Engineer: What surface does this minibinder cover?

Analyst: A patch made mostly of loops on a DUF2141 domain-containing protein from Sphingomonadales, where arginines lie among prolines and other nonpolar side chains. Every effect on binding described here, like every structure, is computed rather than measured.

Engineer: The target's sequence is: MLRSFLNAAAALSTALLATQAASEDVIVMVSGVEGQKGDVACRLYNSPRNFPFGRGTAGEDRTKRAAGAAACVFRGLAPGNYALVVALLPEGQADITRDFLGRPRQPWGVSNNIRHVMRPPRFHEAAFTLEGGKSLSLTIALAK

The starting binder, our first parent, is: MYEEVDKLIDEFFEKLVKAYEKGNLAKEGIKALEKFIKDLKKLEVDDAEEIIDMILNWLPPLFDAHPELKEKLENV

Each variant is compared with the parent, the best design so far. What does Val5Ser do in the binder's first helix?

Analyst: It is predicted to stabilize the complex and is carried forward. Valine only grazes target Arg122, whereas serine hydrogen-bonds to it. A hydroxyl probably suits that charged neighbor better than a hydrocarbon does.

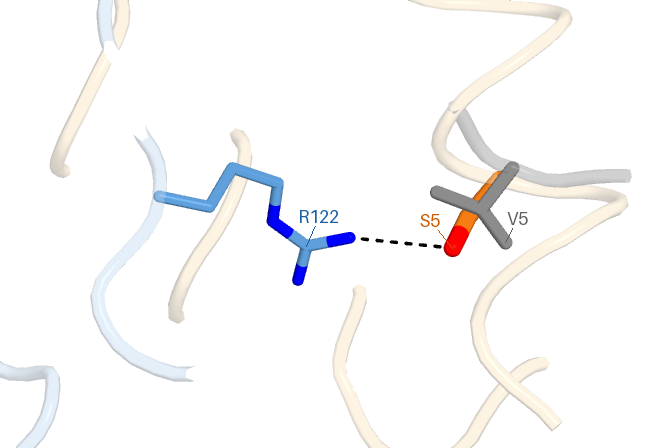
Val5Ser beside target Arg122, with the old side chain gray, the new one orange and target residues blue. Dashes in these pictures mark polar contacts in a single prediction; some don't hold up in repeat predictions, and the text doesn't count them.

Engineer: And Asp6Val, next door?

Analyst: It is expected to hurt badly. Binder Asp6 makes a salt bridge with target Arg122 and a hydrogen bond to His124, although it sits near the target's like-charged Glu125. Valine's side chain can form neither bond, which likely explains the drop.

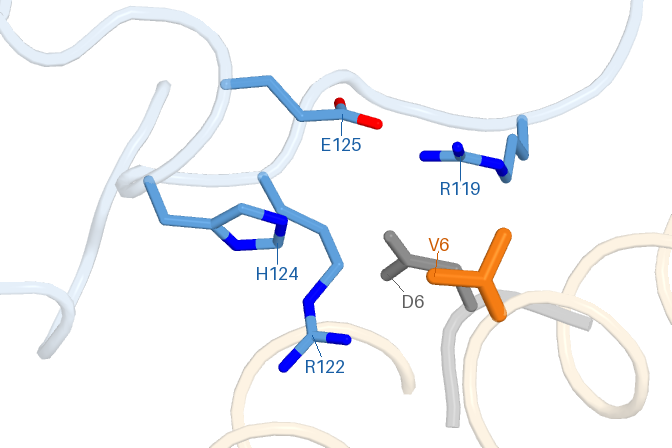
Asp6Val with target Arg119, Arg122, His124 and Glu125.

Engineer: What about Asp6Tyr with Tyr20Val, farther along that helix?

Analyst: That variant is a poorer predicted binder. Tyr6 rests against target Arg119, Arg122 and Glu125 but lacks aspartate's polar bonds. Val20 touches target Phe100 and Leu101, as the tyrosine does. I suspect position 6, though neither mutation is isolated.

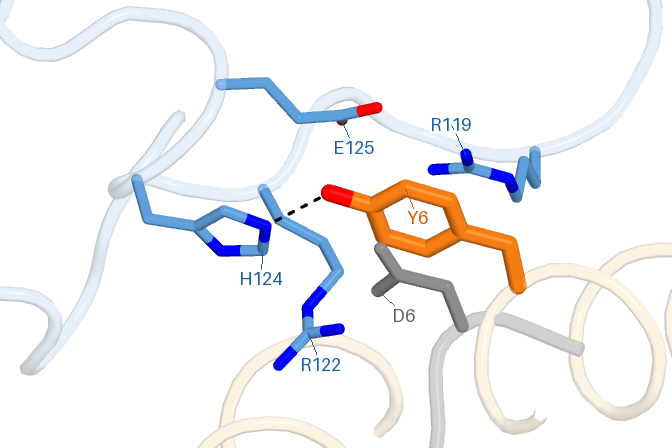
Asp6Tyr with target Arg119, Arg122, His124 and Glu125.

Engineer: How does Pro60Ser fare in the third helix?

Analyst: It is superior by the score and joins Ser5 in the parent. Proline hardly reaches target Arg98, while serine hydrogen-bonds to it. Nearby, binder Pro61 gains contact with target Gly102, and binder Leu62 forms a backbone hydrogen bond with target Phe100. Removing the rigid ring may let this stretch settle against the loop.

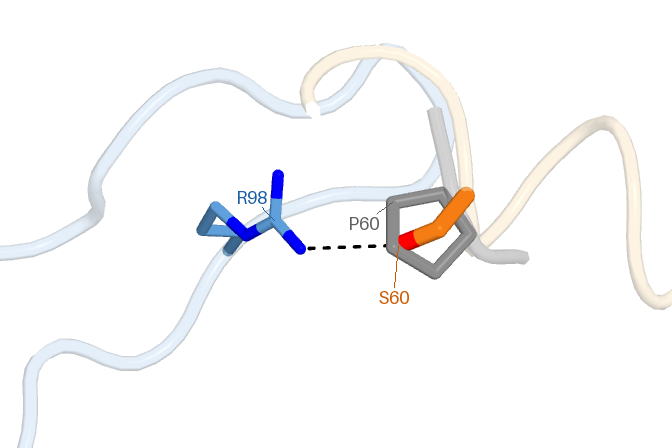
Pro60Ser beside target Arg98.

Engineer: And its neighbor, Pro61Asp?

Analyst: The prediction is about level, so the parent stays. Aspartate keeps proline's contact with target Phe100 but not Gly102, and the hydrogen bonds from binder Ser60 and Leu62 disappear. The contacts don't explain why this costs so little.

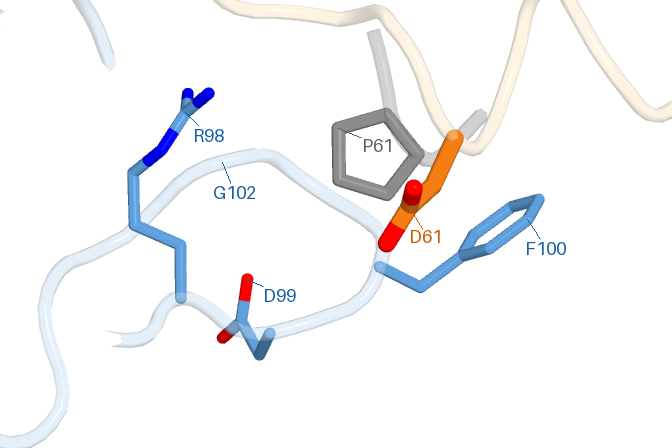
Pro61Asp with target Arg98, Asp99, Phe100 and Gly102.

Engineer: What comes of Asp6Gln plus Asp47Glu?

Analyst: Together they are predicted to destabilize the complex. Both parent aspartates form salt bridges with target Arg122. Neutral Gln6 offers only a hydrogen bond, Glu47 in the third helix merely brushes the arginine, and binder Ser5 loses its bond to it. Reduced charge pairing is a plausible cause.

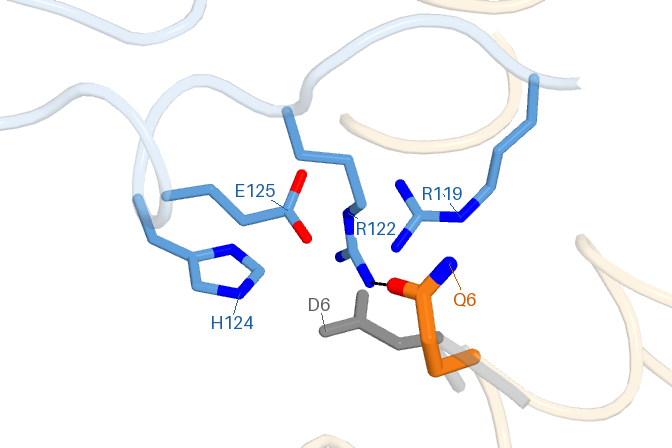
Asp6Gln with target Arg119, Arg122, His124 and Glu125.

Engineer: And Asp6Gly alone?

Analyst: It is inferior by the score. With no side chain, position 6 gives up its bonds to target Arg122 and His124, and binder Glu50 also loses a salt bridge with Arg122. Glycine may loosen the helix as well.

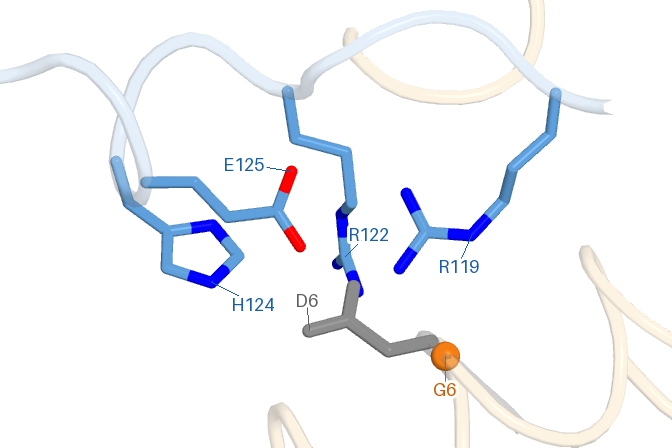
Asp6Gly with target Arg119, Arg122, His124 and Glu125.

Engineer: What does Phe13Leu do, midway along the first helix?

Analyst: It gives a far poorer predicted binder. Phenylalanine lies against target Met118, Arg119 and Pro120, while leucine misses the proline. Binder Trp58 also loses some packing. Aromatic rings often sit well against proline, so being nonpolar is apparently not enough here.

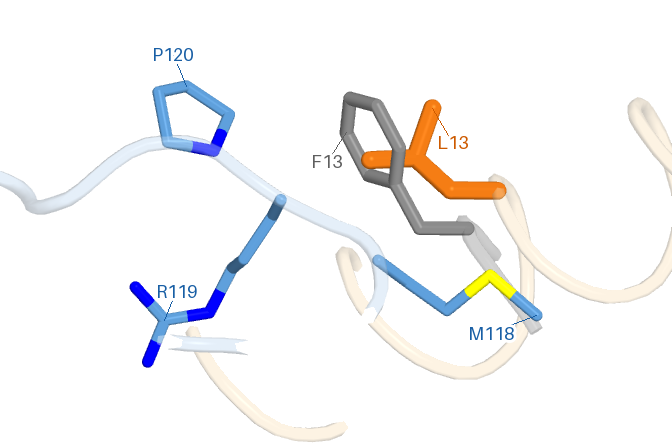
Phe13Leu with target Met118, Arg119 and Pro120.

Engineer: And Tyr2Trp, near the start of the chain?

Analyst: Predicted binding is essentially unchanged, and Tyr2 stays. Either ring leans on target His124, suggesting that both can do the same job.

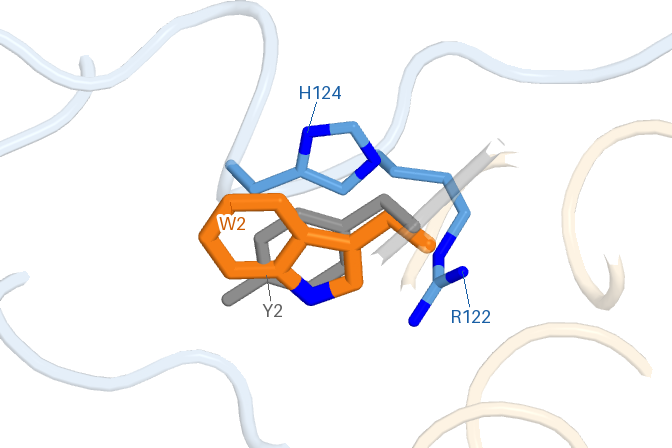
Tyr2Trp with target Arg122 and His124.

Engineer: How about Trp58Phe in the third helix?

Analyst: It roughly ties by the score, so the parent keeps Trp58. Phenylalanine retains packing with target Phe53, Gly102, Arg103 and Pro120, plus the backbone hydrogen bond to Arg98. It gives up target Pro52, Pro104, Trp108, Pro121 and the bond to Leu101's backbone. The retained contacts may be enough.

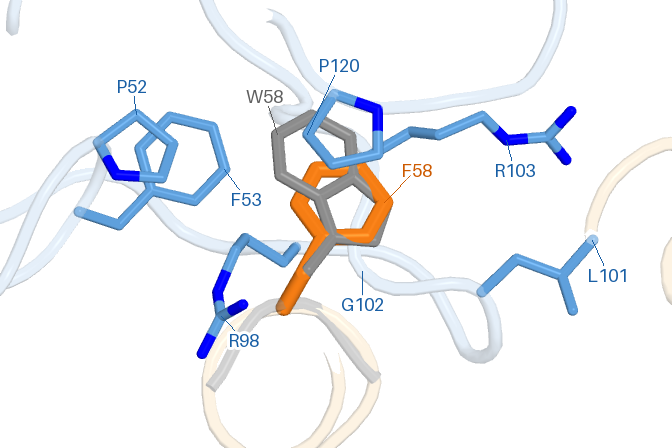
Trp58Phe with target residues including Phe53, Gly102, Arg103 and Pro120.

Engineer: What happens when Tyr20Val and Asp47Glu come together?

Analyst: The pair is expected to help, and both enter the parent. Their own contacts hardly change: Val20 meets target Phe100 and Leu101, and Glu47 keeps the salt bridge with Arg122. Elsewhere, binder Asp53, Asn57 and His66 gain contact with target Arg49, Gly54 and Phe100, respectively. The binder may sit a little differently, but neither mutation can take sole credit. Their earlier setbacks may reflect the accompanying loss of Asp6.

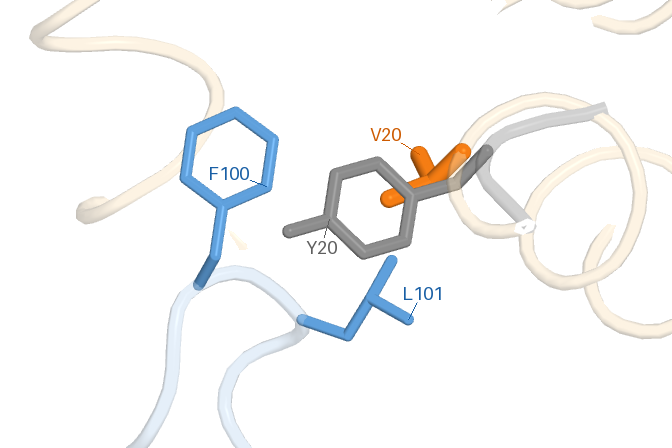
Tyr20Val with target Phe100 and Leu101.

Engineer: And Trp58Leu on that parent?

Analyst: It is predicted to destabilize the complex. Leucine still touches target Phe53, Gly102 and Pro120 but loses the rest of tryptophan's packing, including Arg103, which phenylalanine keeps. Salt bridges from binder Glu47 and Glu49 also vanish. A flat ring seems to fill this site better.

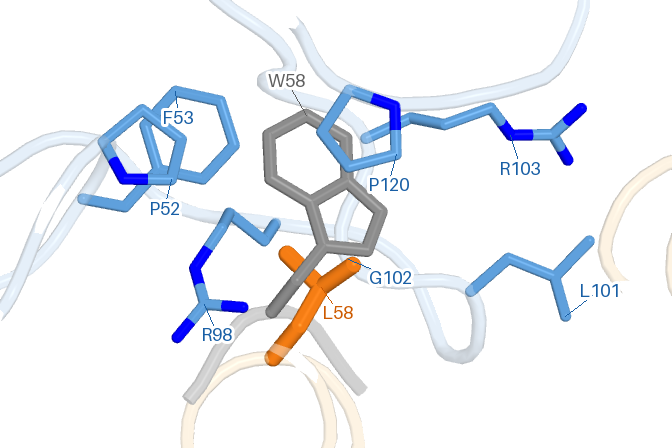
Trp58Leu with target residues including Phe53, Gly102, Arg103 and Pro120.

Engineer: What about Phe13Ile?

Analyst: It is far inferior by the score. Isoleucine keeps target Met118 but loses Arg119 and Pro120, and binder Leu16 parts from target Leu101. Like leucine, it probably lacks the ring's reach.

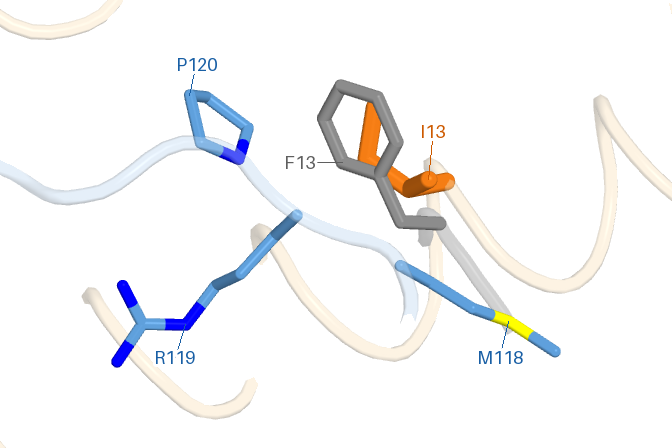
Phe13Ile with target Met118, Arg119 and Pro120.

Engineer: And Glu21Ser, late in the first helix?

Analyst: It makes little predicted difference and is not kept. Neither side chain has a lasting contact with the target, presumably leaving little to gain or lose.

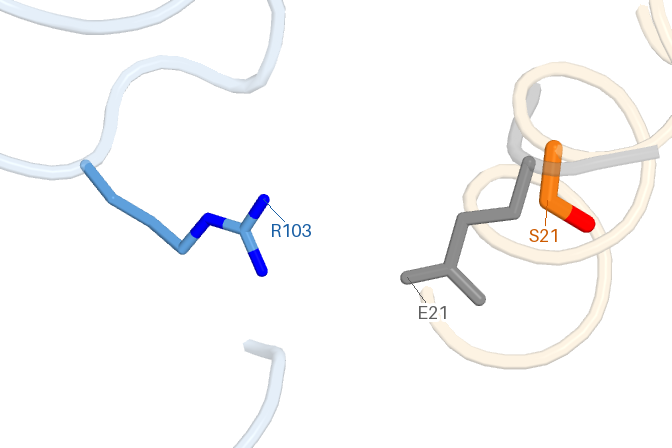
Glu21Ser with target Arg103.

Engineer: How do Glu50Tyr in the third helix and His66Val in the following loop fare together?

Analyst: They are expected to hurt a great deal. Tyr50 keeps glutamate's contact with target Pro48 but loses Arg49 and the salt bridge with Arg122. Val66 loses histidine's contact with target Phe100. Either mutation, or both, could be responsible.

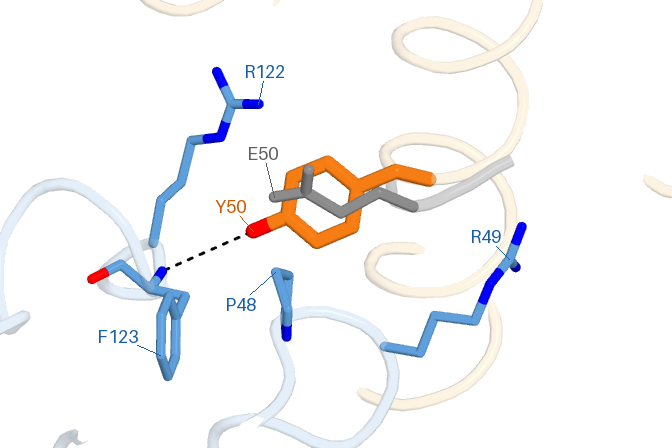
Glu50Tyr with target Pro48, Arg49, Arg122 and Phe123.

Engineer: And Asp6His with Ala65Leu?

Analyst: That is a poorer predicted binder. In this parent, Asp6 forms salt bridges with both target Arg119 and Arg122. Histidine hydrogen-bonds to Arg119 and His124 but replaces neither bridge. Leu65, ending the third helix, touches target Phe100 as alanine does, so the lost charge is the likelier cause, though it is not isolated.

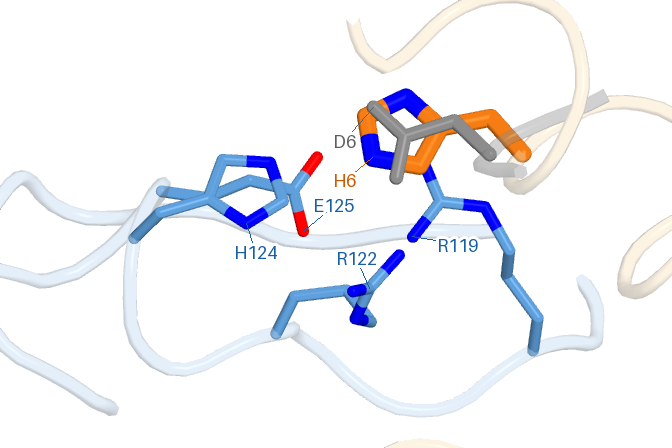
Asp6His with target Arg119, Arg122, His124 and Glu125.

Engineer: What does Glu49Asp do in the third helix?

Analyst: It is about even by the score, and Glu49 stays. The shorter acid loses the salt bridge with target Arg49, which suggests that this bridge is dispensable.

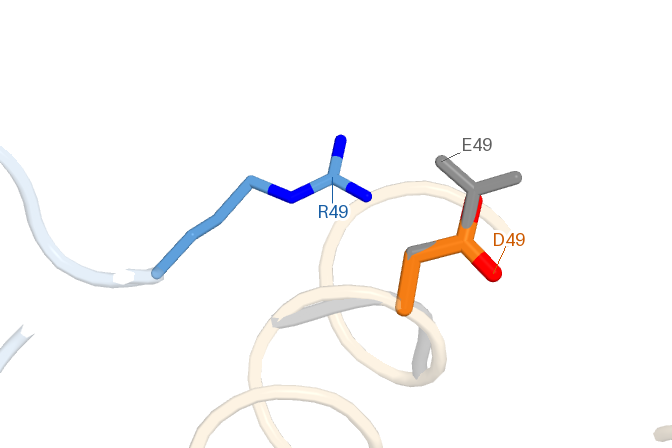
Glu49Asp beside target Arg49.

Engineer: Which design comes out best overall?

Analyst: The one carrying Val5Ser, Tyr20Val, Asp47Glu and Pro60Ser. It is a far better predicted binder than the start, with a confidently modelled interface.

Its sequence is: MYEESDKLIDEFFEKLVKAVEKGNLAKEGIKALEKFIKDLKKLEVDEAEEIIDMILNWLSPLFDAHPELKEKLENV

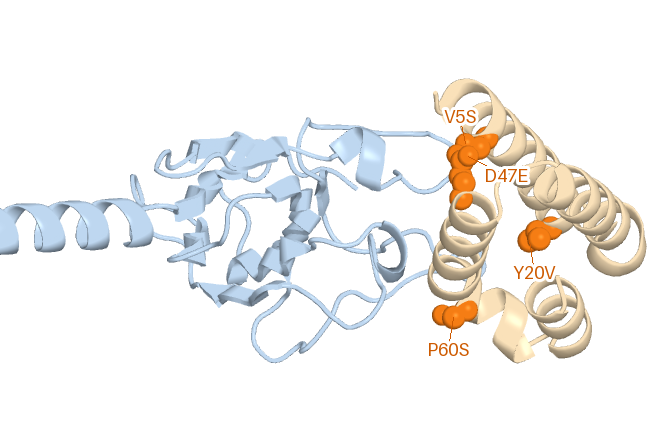
The final complex, with the target pale blue, the binder pale orange and side chains that differ from the start as orange spheres.

Engineer: So what does this target want from a binder?

Analyst: The predictions favor acidic side chains facing target Arg119 and Arg122, above all binder Asp6, with Asp10, Glu47 and Glu50 also making salt bridges. They favor two aromatic anchors: Phe13 against target Met118, Arg119 and Pro120, and tryptophan or phenylalanine at binder position 58 among the loops. Serines at 5 and 60 are preferred, probably for their hydrogen bonds to target Arg122 and Arg98. Binder Val20, favored together with Glu47, helps cover target Phe100 and Leu101.

Binder positions 2, 21, 49 and 61 each tolerate the one substitution tried. The predictions argue against replacing Asp6, combining Glu50Tyr with His66Val, or trading the rings at 13 and 58 for branched aliphatic side chains.